Shaping a minibinder against dephospho-CoA kinase

The target was dephospho-CoA kinase from Lactobacillaceae: MARVFGITGGIATGKSYVSNILKKQGYTVYDADQIAHTVGNQPEVLAKITEEFGDDANNNGQLNRSYIGKIVFNDSEKLERLNNIIQPPILKKVLQIIREIQSDKTKELCFMEVPLLFEEGYEKYFDGTIVVSADRKTQLHRLIQRDQITEDFAKSKIAKQMSLSEKRQKADFVIDNSEGRNVNRQVVDLLEELKTNL

The starting design was an 89-residue minibinder: SSERLERMFETLQFMLEDAEAILEEIAKAKENGDSEEYTEELIEEAEELYDAINELFKKFLMGGGSISLAYYLRKRMDKIKKRLDELKQ

Predicted starting complex, target first:
Amino acid sequence: MARVFGITGGIATGKSYVSNILKKQGYTVYDADQIAHTVGNQPEVLAKITEEFGDDANNNGQLNRSYIGKIVFNDSEKLERLNNIIQPPILKKVLQIIREIQSDKTKELCFMEVPLLFEEGYEKYFDGTIVVSADRKTQLHRLIQRDQITEDFAKSKIAKQMSLSEKRQKADFVIDNSEGRNVNRQVVDLLEELKTNL
Amino acid sequence: SSERLERMFETLQFMLEDAEAILEEIAKAKENGDSEEYTEELIEEAEELYDAINELFKKFLMGGGSISLAYYLRKRMDKIKKRLDELKQ
């Protein structure tokens, strides 16, 4: 029976790079945000959204995100109401996908990217968790290149965020995507460990 | 693209943590009896950062960002705004 692992990371740790390696190795990597996006287009969900926020929220059977964004971006009560409509069906869909994977005899391992895995307490829904980590020097270097910010600003911001050490302690597995590390080897070794314990 | 939205979300989290840290420093400065000029400089910095967060949040949500992630961000933004307004008193 297949097992499902949740994948998360920290600021500028390169979670997508690791996910792409897994896909190239032939594994399915689900995206929890993409699942949420598809739930917003379900007829029942879309009907509730249009009832609350008007018919213009429905664009030919798809959620009109620009329209909805204009309504809720400055209105916390409306954004909360919108979230209360979508969250239950999102969780139901995620759990359904996990259950379907776990019952699929043709698969052994699948993965799901979850942005706020530990912050929202989602780790309990998975067979295990993987954190993509990087050392502080690597995070800083990537953040400067990516966001075109000064080195002094980046050092200050990385030092103030939630400790990546705490996430590493909570996760079942760690992939170190620091500069100079062989991430492909680590993914291969992880996959061998996971297959051996099946 | 989903990569651009992911980067925007990470940048917003980064900026929110910075704003939260500035608010803590304002509170400490007031407790320690630091000068009003110093605390006013920190307040101005927090207000400018909040405005930048709000601008990027709008782009994130209107660009198709996750509603669940937007709600998470909004809760943190509202807490910062409320705290900032209290500290200005």

The site had two main regions. The binder's first helix lay against target I11 and a stretch including L143, R146, F153 and K157. Its second and third helices met a largely hydrophobic surface around target V72, F73, L79, I86 and L116. All structures and binding outcomes here were computed, and none was measured in an assay. Each candidate was compared with the baseline, the best design up to that point, and mutations always refer to the binder.

Incorporating E10D, in the first helix, was predicted to boost affinity. The glutamate had formed a salt bridge with target R146. Aspartate kept it, while also touching target I11 and hydrogen bonding to the backbone of A12. The shorter side chain apparently held its carboxylate at a better distance from this loop. E10D entered the baseline.

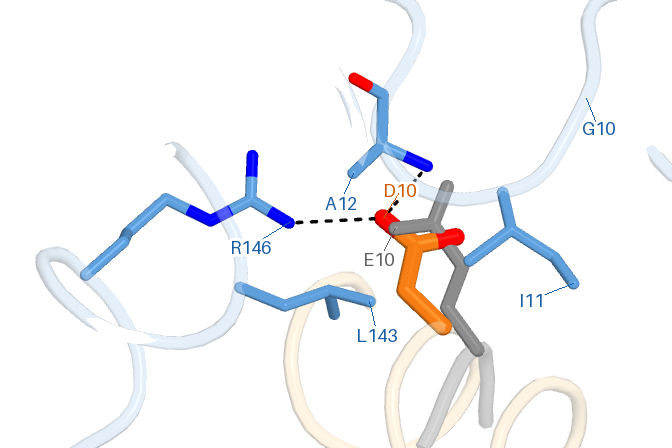
E10D near target I11, A12 and R146, with the old side chain gray, the new one orange and target residues blue. Each close-up shows one of several predicted models, with close polar atoms joined by dashes; the description keeps to bonds found in a majority of the models.

Predicted binding strength for D10E with L69A was lower than for the baseline. Restoring glutamate gave up the contacts with target I11 and A12. In the third helix, alanine only grazed target L116, against which the leucine had rested. Both changes plausibly hurt, and neither was kept.

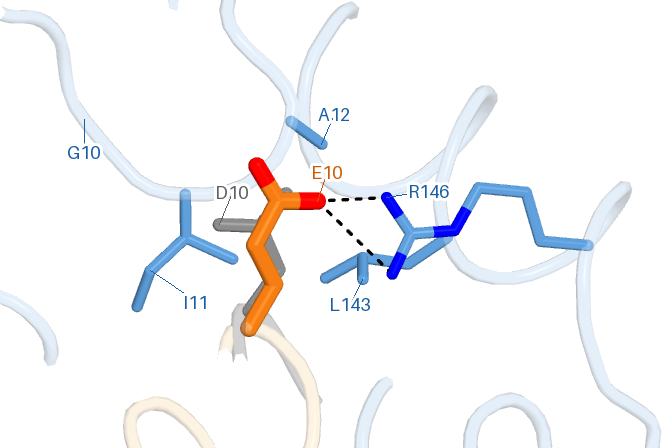
D10E beside target I11, A12 and R146.

Relative to the baseline, D18E left predicted affinity about the same. This first-helix aspartate had formed a salt bridge with target K157, whereas glutamate only brushed K157 and R136. The salt bridge therefore seemed to contribute little, as is common for exposed ion pairs. The baseline stood.

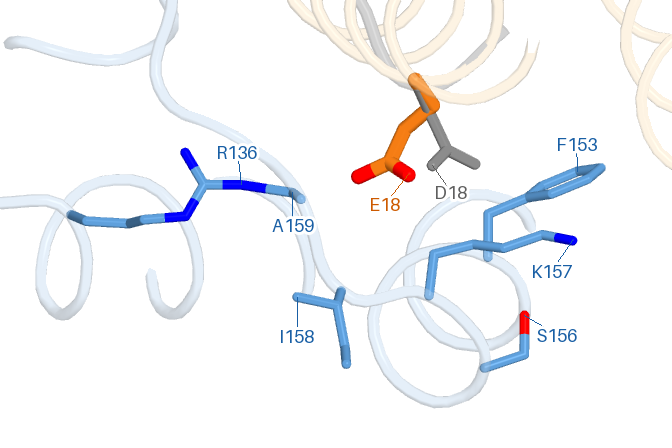
D18E with target R136, F153 and K157.

Incorporating D10W, Y71T and R74T was predicted to reduce affinity sharply. The binder could not be placed reliably, so only the old contacts offered clues. Tryptophan replaced the small acid at the target's I11 loop. In the third helix, threonines replaced Y71, which had lain along target L79, E80 and N83, and R74, which had bonded to the backbone of target F73. The blame could not be divided, and all three were dropped.

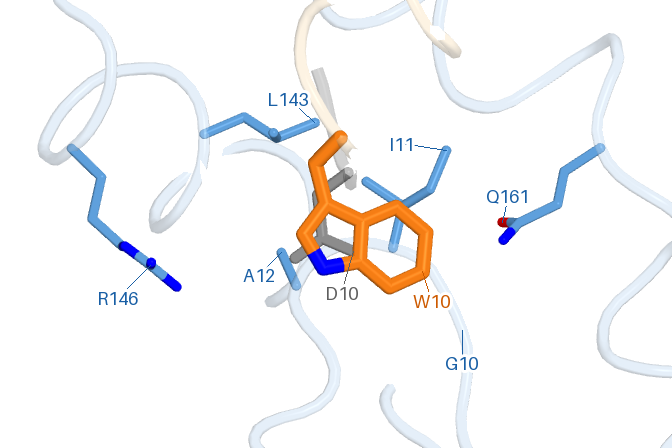
D10W near target I11, A12 and R146.

Binding for L69W with Y71S was predicted to be weaker than for the baseline. Tryptophan retained target L116, reached P115 and hydrogen bonded to D33. Serine, however, touched only target N83, losing the tyrosine's contact with L79 and its hydrogen bond to E80. Removing the ring may have outweighed any gain at 69, though the tryptophan could itself have been unfavorable. The pair was discarded.

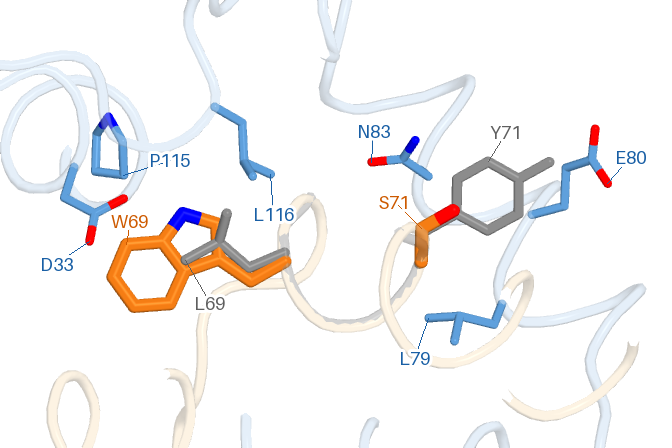
L69W and Y71S among target D33, L79, E80, N83, P115 and L116.

Against the baseline, L61F with S68P raised predicted affinity. In the second helix, phenylalanine kept the leucine's contacts with target G69, V72 and F73, extended to R65 and I68, and made a backbone hydrogen bond to R65. Proline traded the serine's hydrogen bond to target Q87 for packing against Q87 and I90. It sat near the start of the third helix, where proline is usually tolerated. Fuller packing was a likely explanation, but neither mutation was tested alone. Both were carried forward.

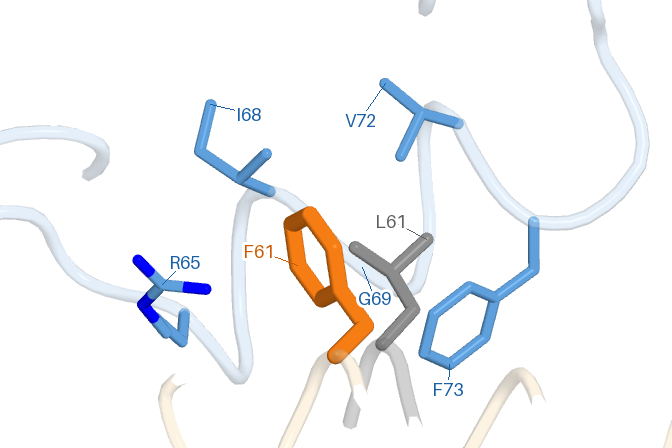
L61F with target R65, I68, G69, V72 and F73.

Incorporating L49H was not expected to alter affinity appreciably. This second-helix leucine had no consistent contact with the target, while histidine reached target F153. The added contact was perhaps too peripheral to matter, and leucine stayed.

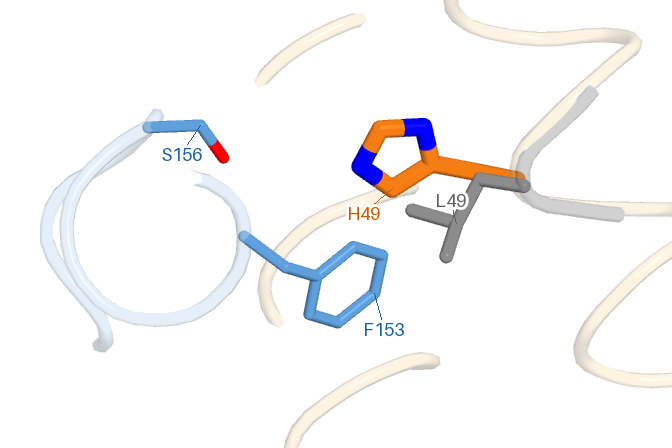
L49H near target F153 and S156.

Modelled binding strength for D10E with L69K fell below the baseline. Glutamate again lost target I11 and A12. Lysine formed a salt bridge with target D33 and still touched P115, but left L116. The new ion pair apparently could not offset these losses, and the candidate was set aside.

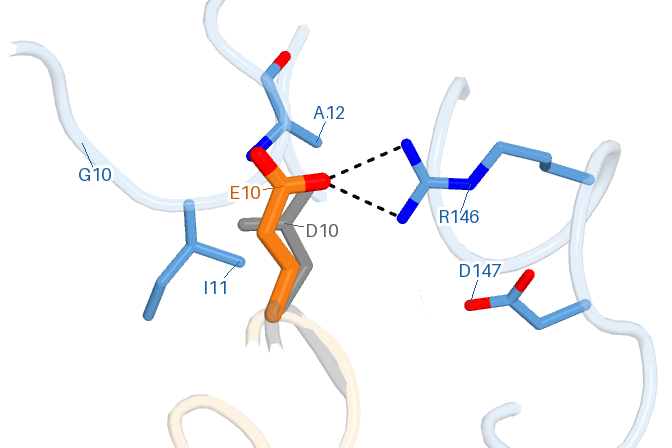
D10E alongside target I11, A12 and R146.

Compared with the baseline, F14K with A70Q lowered predicted affinity greatly. In the first helix, F14 had nestled among target L140, L143, I149 and F153. Lysine left that cluster and hydrogen bonded to the backbone of target K157, I158 and K160, while binder D10 lost its bond to target A12. Glutamine at 70 added contact with target L79. Replacing an aromatic anchor with a charge was the likelier cause, although it was not isolated. Neither mutation was kept.

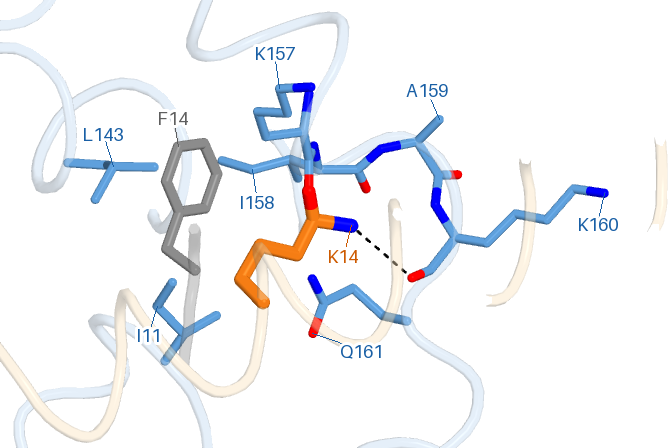
F14K with target I11, L143, K157, I158 and K160.

Incorporating F57H, I67M and L69V was predicted to reduce affinity substantially. Histidine, like the second-helix phenylalanine it replaced, scarcely reached target F73 and L79. Methionine at 67 kept target L82 and I86 but exchanged N83 for L63, and valine at 69 kept L116 but lost P115. Nearby, binder F61 lost packing against target R65 and F73. Together these changes may have unsettled the hydrophobic face, and the baseline was retained.

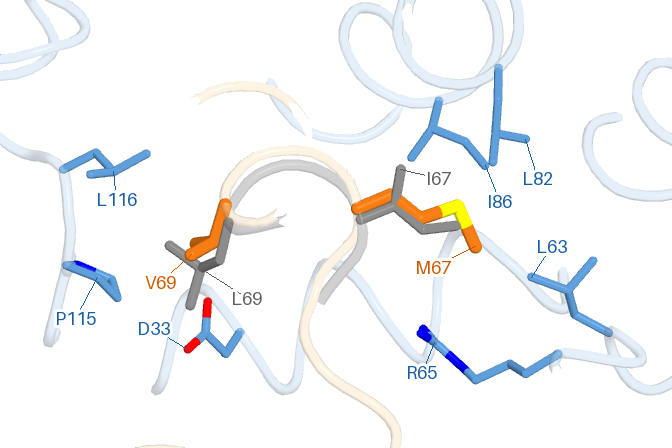
I67M and L69V among target L63, L82, I86, P115 and L116.

Predicted binding strength for D18V was higher than for the baseline. By this stage the aspartate rested against target F153, without its earlier salt bridge. Valine touched both F153 and M162, and neighboring binder E17 gained a hydrogen bond to target S165. Since exchanging one acid for another had changed little, this position seemed better served by a nonpolar side chain. D18V joined the baseline.

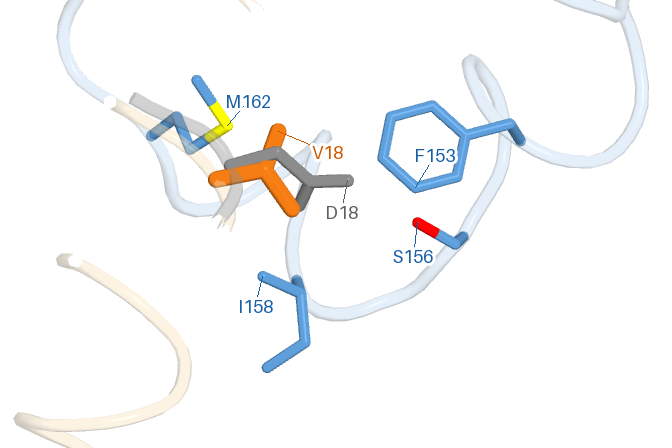
D18V near target F153, I158 and M162.

With R7Q, predicted affinity stayed near the baseline. Arginine and glutamine both leaned against target R146 from the first helix, suggesting that the charge mattered little here. The baseline did not change.

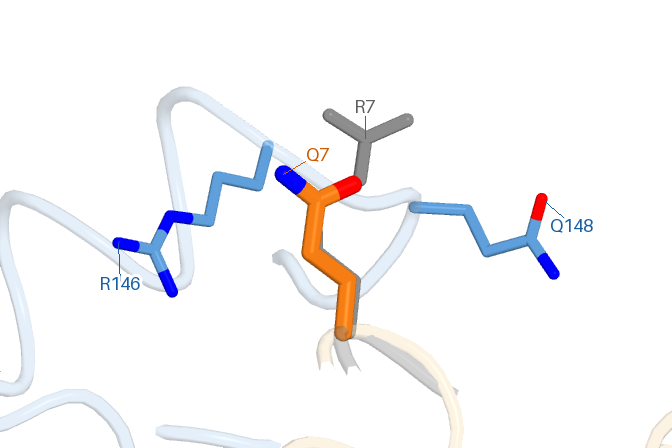
R7Q beside target R146 and Q148.

Incorporating E6K, K58R and R74N was predicted to reduce affinity. Reversing the charge at 6, in the first helix, exchanged bonds to target K15 and S16 for salt bridges with D31 and E113. Arginine at 58 touched target F73, as lysine had. Asparagine at 74 kept target S76 and L79 but lost the hydrogen bond to the F73 backbone, and binder F61 also lost contact with F73. A looser hold around that residue was one possible cause. The set was not adopted.

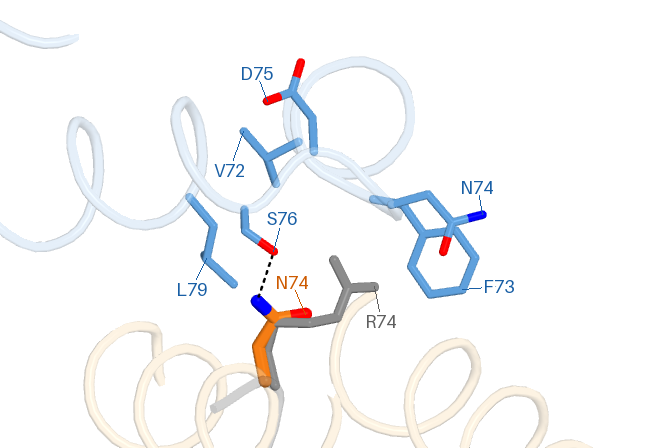
R74N with target F73, S76 and L79.

Binding for E6K, R7Q and F57W together was predicted to be stronger than for the baseline. Lysine again paired with target D31 and E113, while glutamine made only glancing contact with R146 and Q148. Tryptophan settled against target F73 and L79, which phenylalanine had hardly reached, and binder F61 gained contact with target L82. This candidate alone could not apportion the credit. All three mutations entered the baseline.

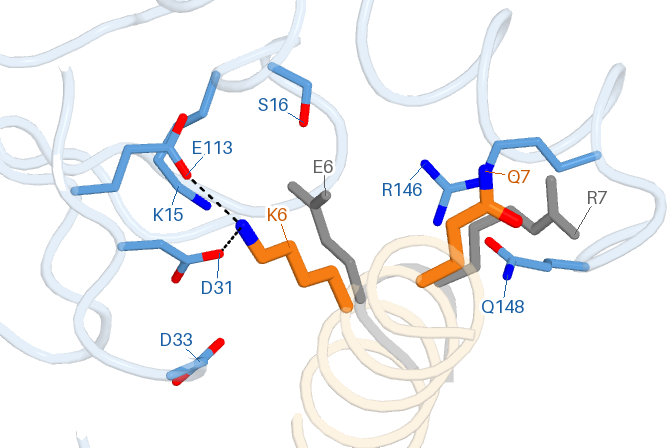
E6K and R7Q among target K15, S16, D31, E113, R146 and Q148.

Against that baseline, W57F lowered predicted affinity sharply. The smaller ring once more fell short of target F73 and L79. In the first helix, T11 and E17 also lost hydrogen bonds to target Q148 and S165, hinting at a wider shift. This single reversal showed that the predicted gain depended on tryptophan, probably because its larger ring spanned the gap. W57 was retained.

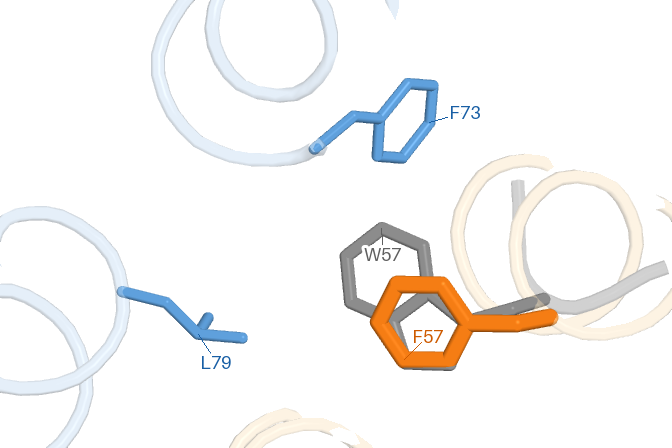
W57F beside target F73 and L79.

The best design carried E6K, R7Q, E10D, D18V, F57W, L61F and S68P. It was predicted to bind far better than the start, with a confidently modelled interface: SSERLKQMFDTLQFMLEVAEAILEEIAKAKENGDSEEYTEELIEEAEELYDAINELWKKFFMGGGSIPLAYYLRKRMDKIKKRLDELKQ

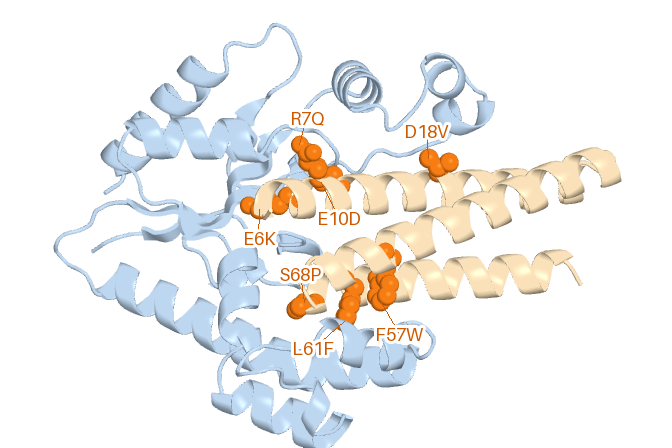
The final complex, with the target pale blue, the binder pale orange and side chains that differ from the start as orange spheres.

Overall, the predictions favored close nonpolar packing in both regions of this target. In the first helix, that meant a short acid at 10 against the target's I11 and A12 loop, and a small hydrophobic residue at 18 against target F153 and M162. In the second helix, it meant tryptophan at 57, reaching target F73 and L79. These preferences each rested on a single-mutation comparison.

Combined mutations gave less direct support for aromatic residues at binder 14, 61 and 71, isoleucine at 67, proline at 68, leucine at 69 and arginine at 74. Positions 7 and 49 tolerated the changes tried, and the value of lysine at 6 remained unresolved. The predictions argued against lengthening the acid at 10, shrinking the ring at 57 and, more tentatively, giving up hydrophobic contacts at 14 or 69 for new salt bridges or hydrogen bonds.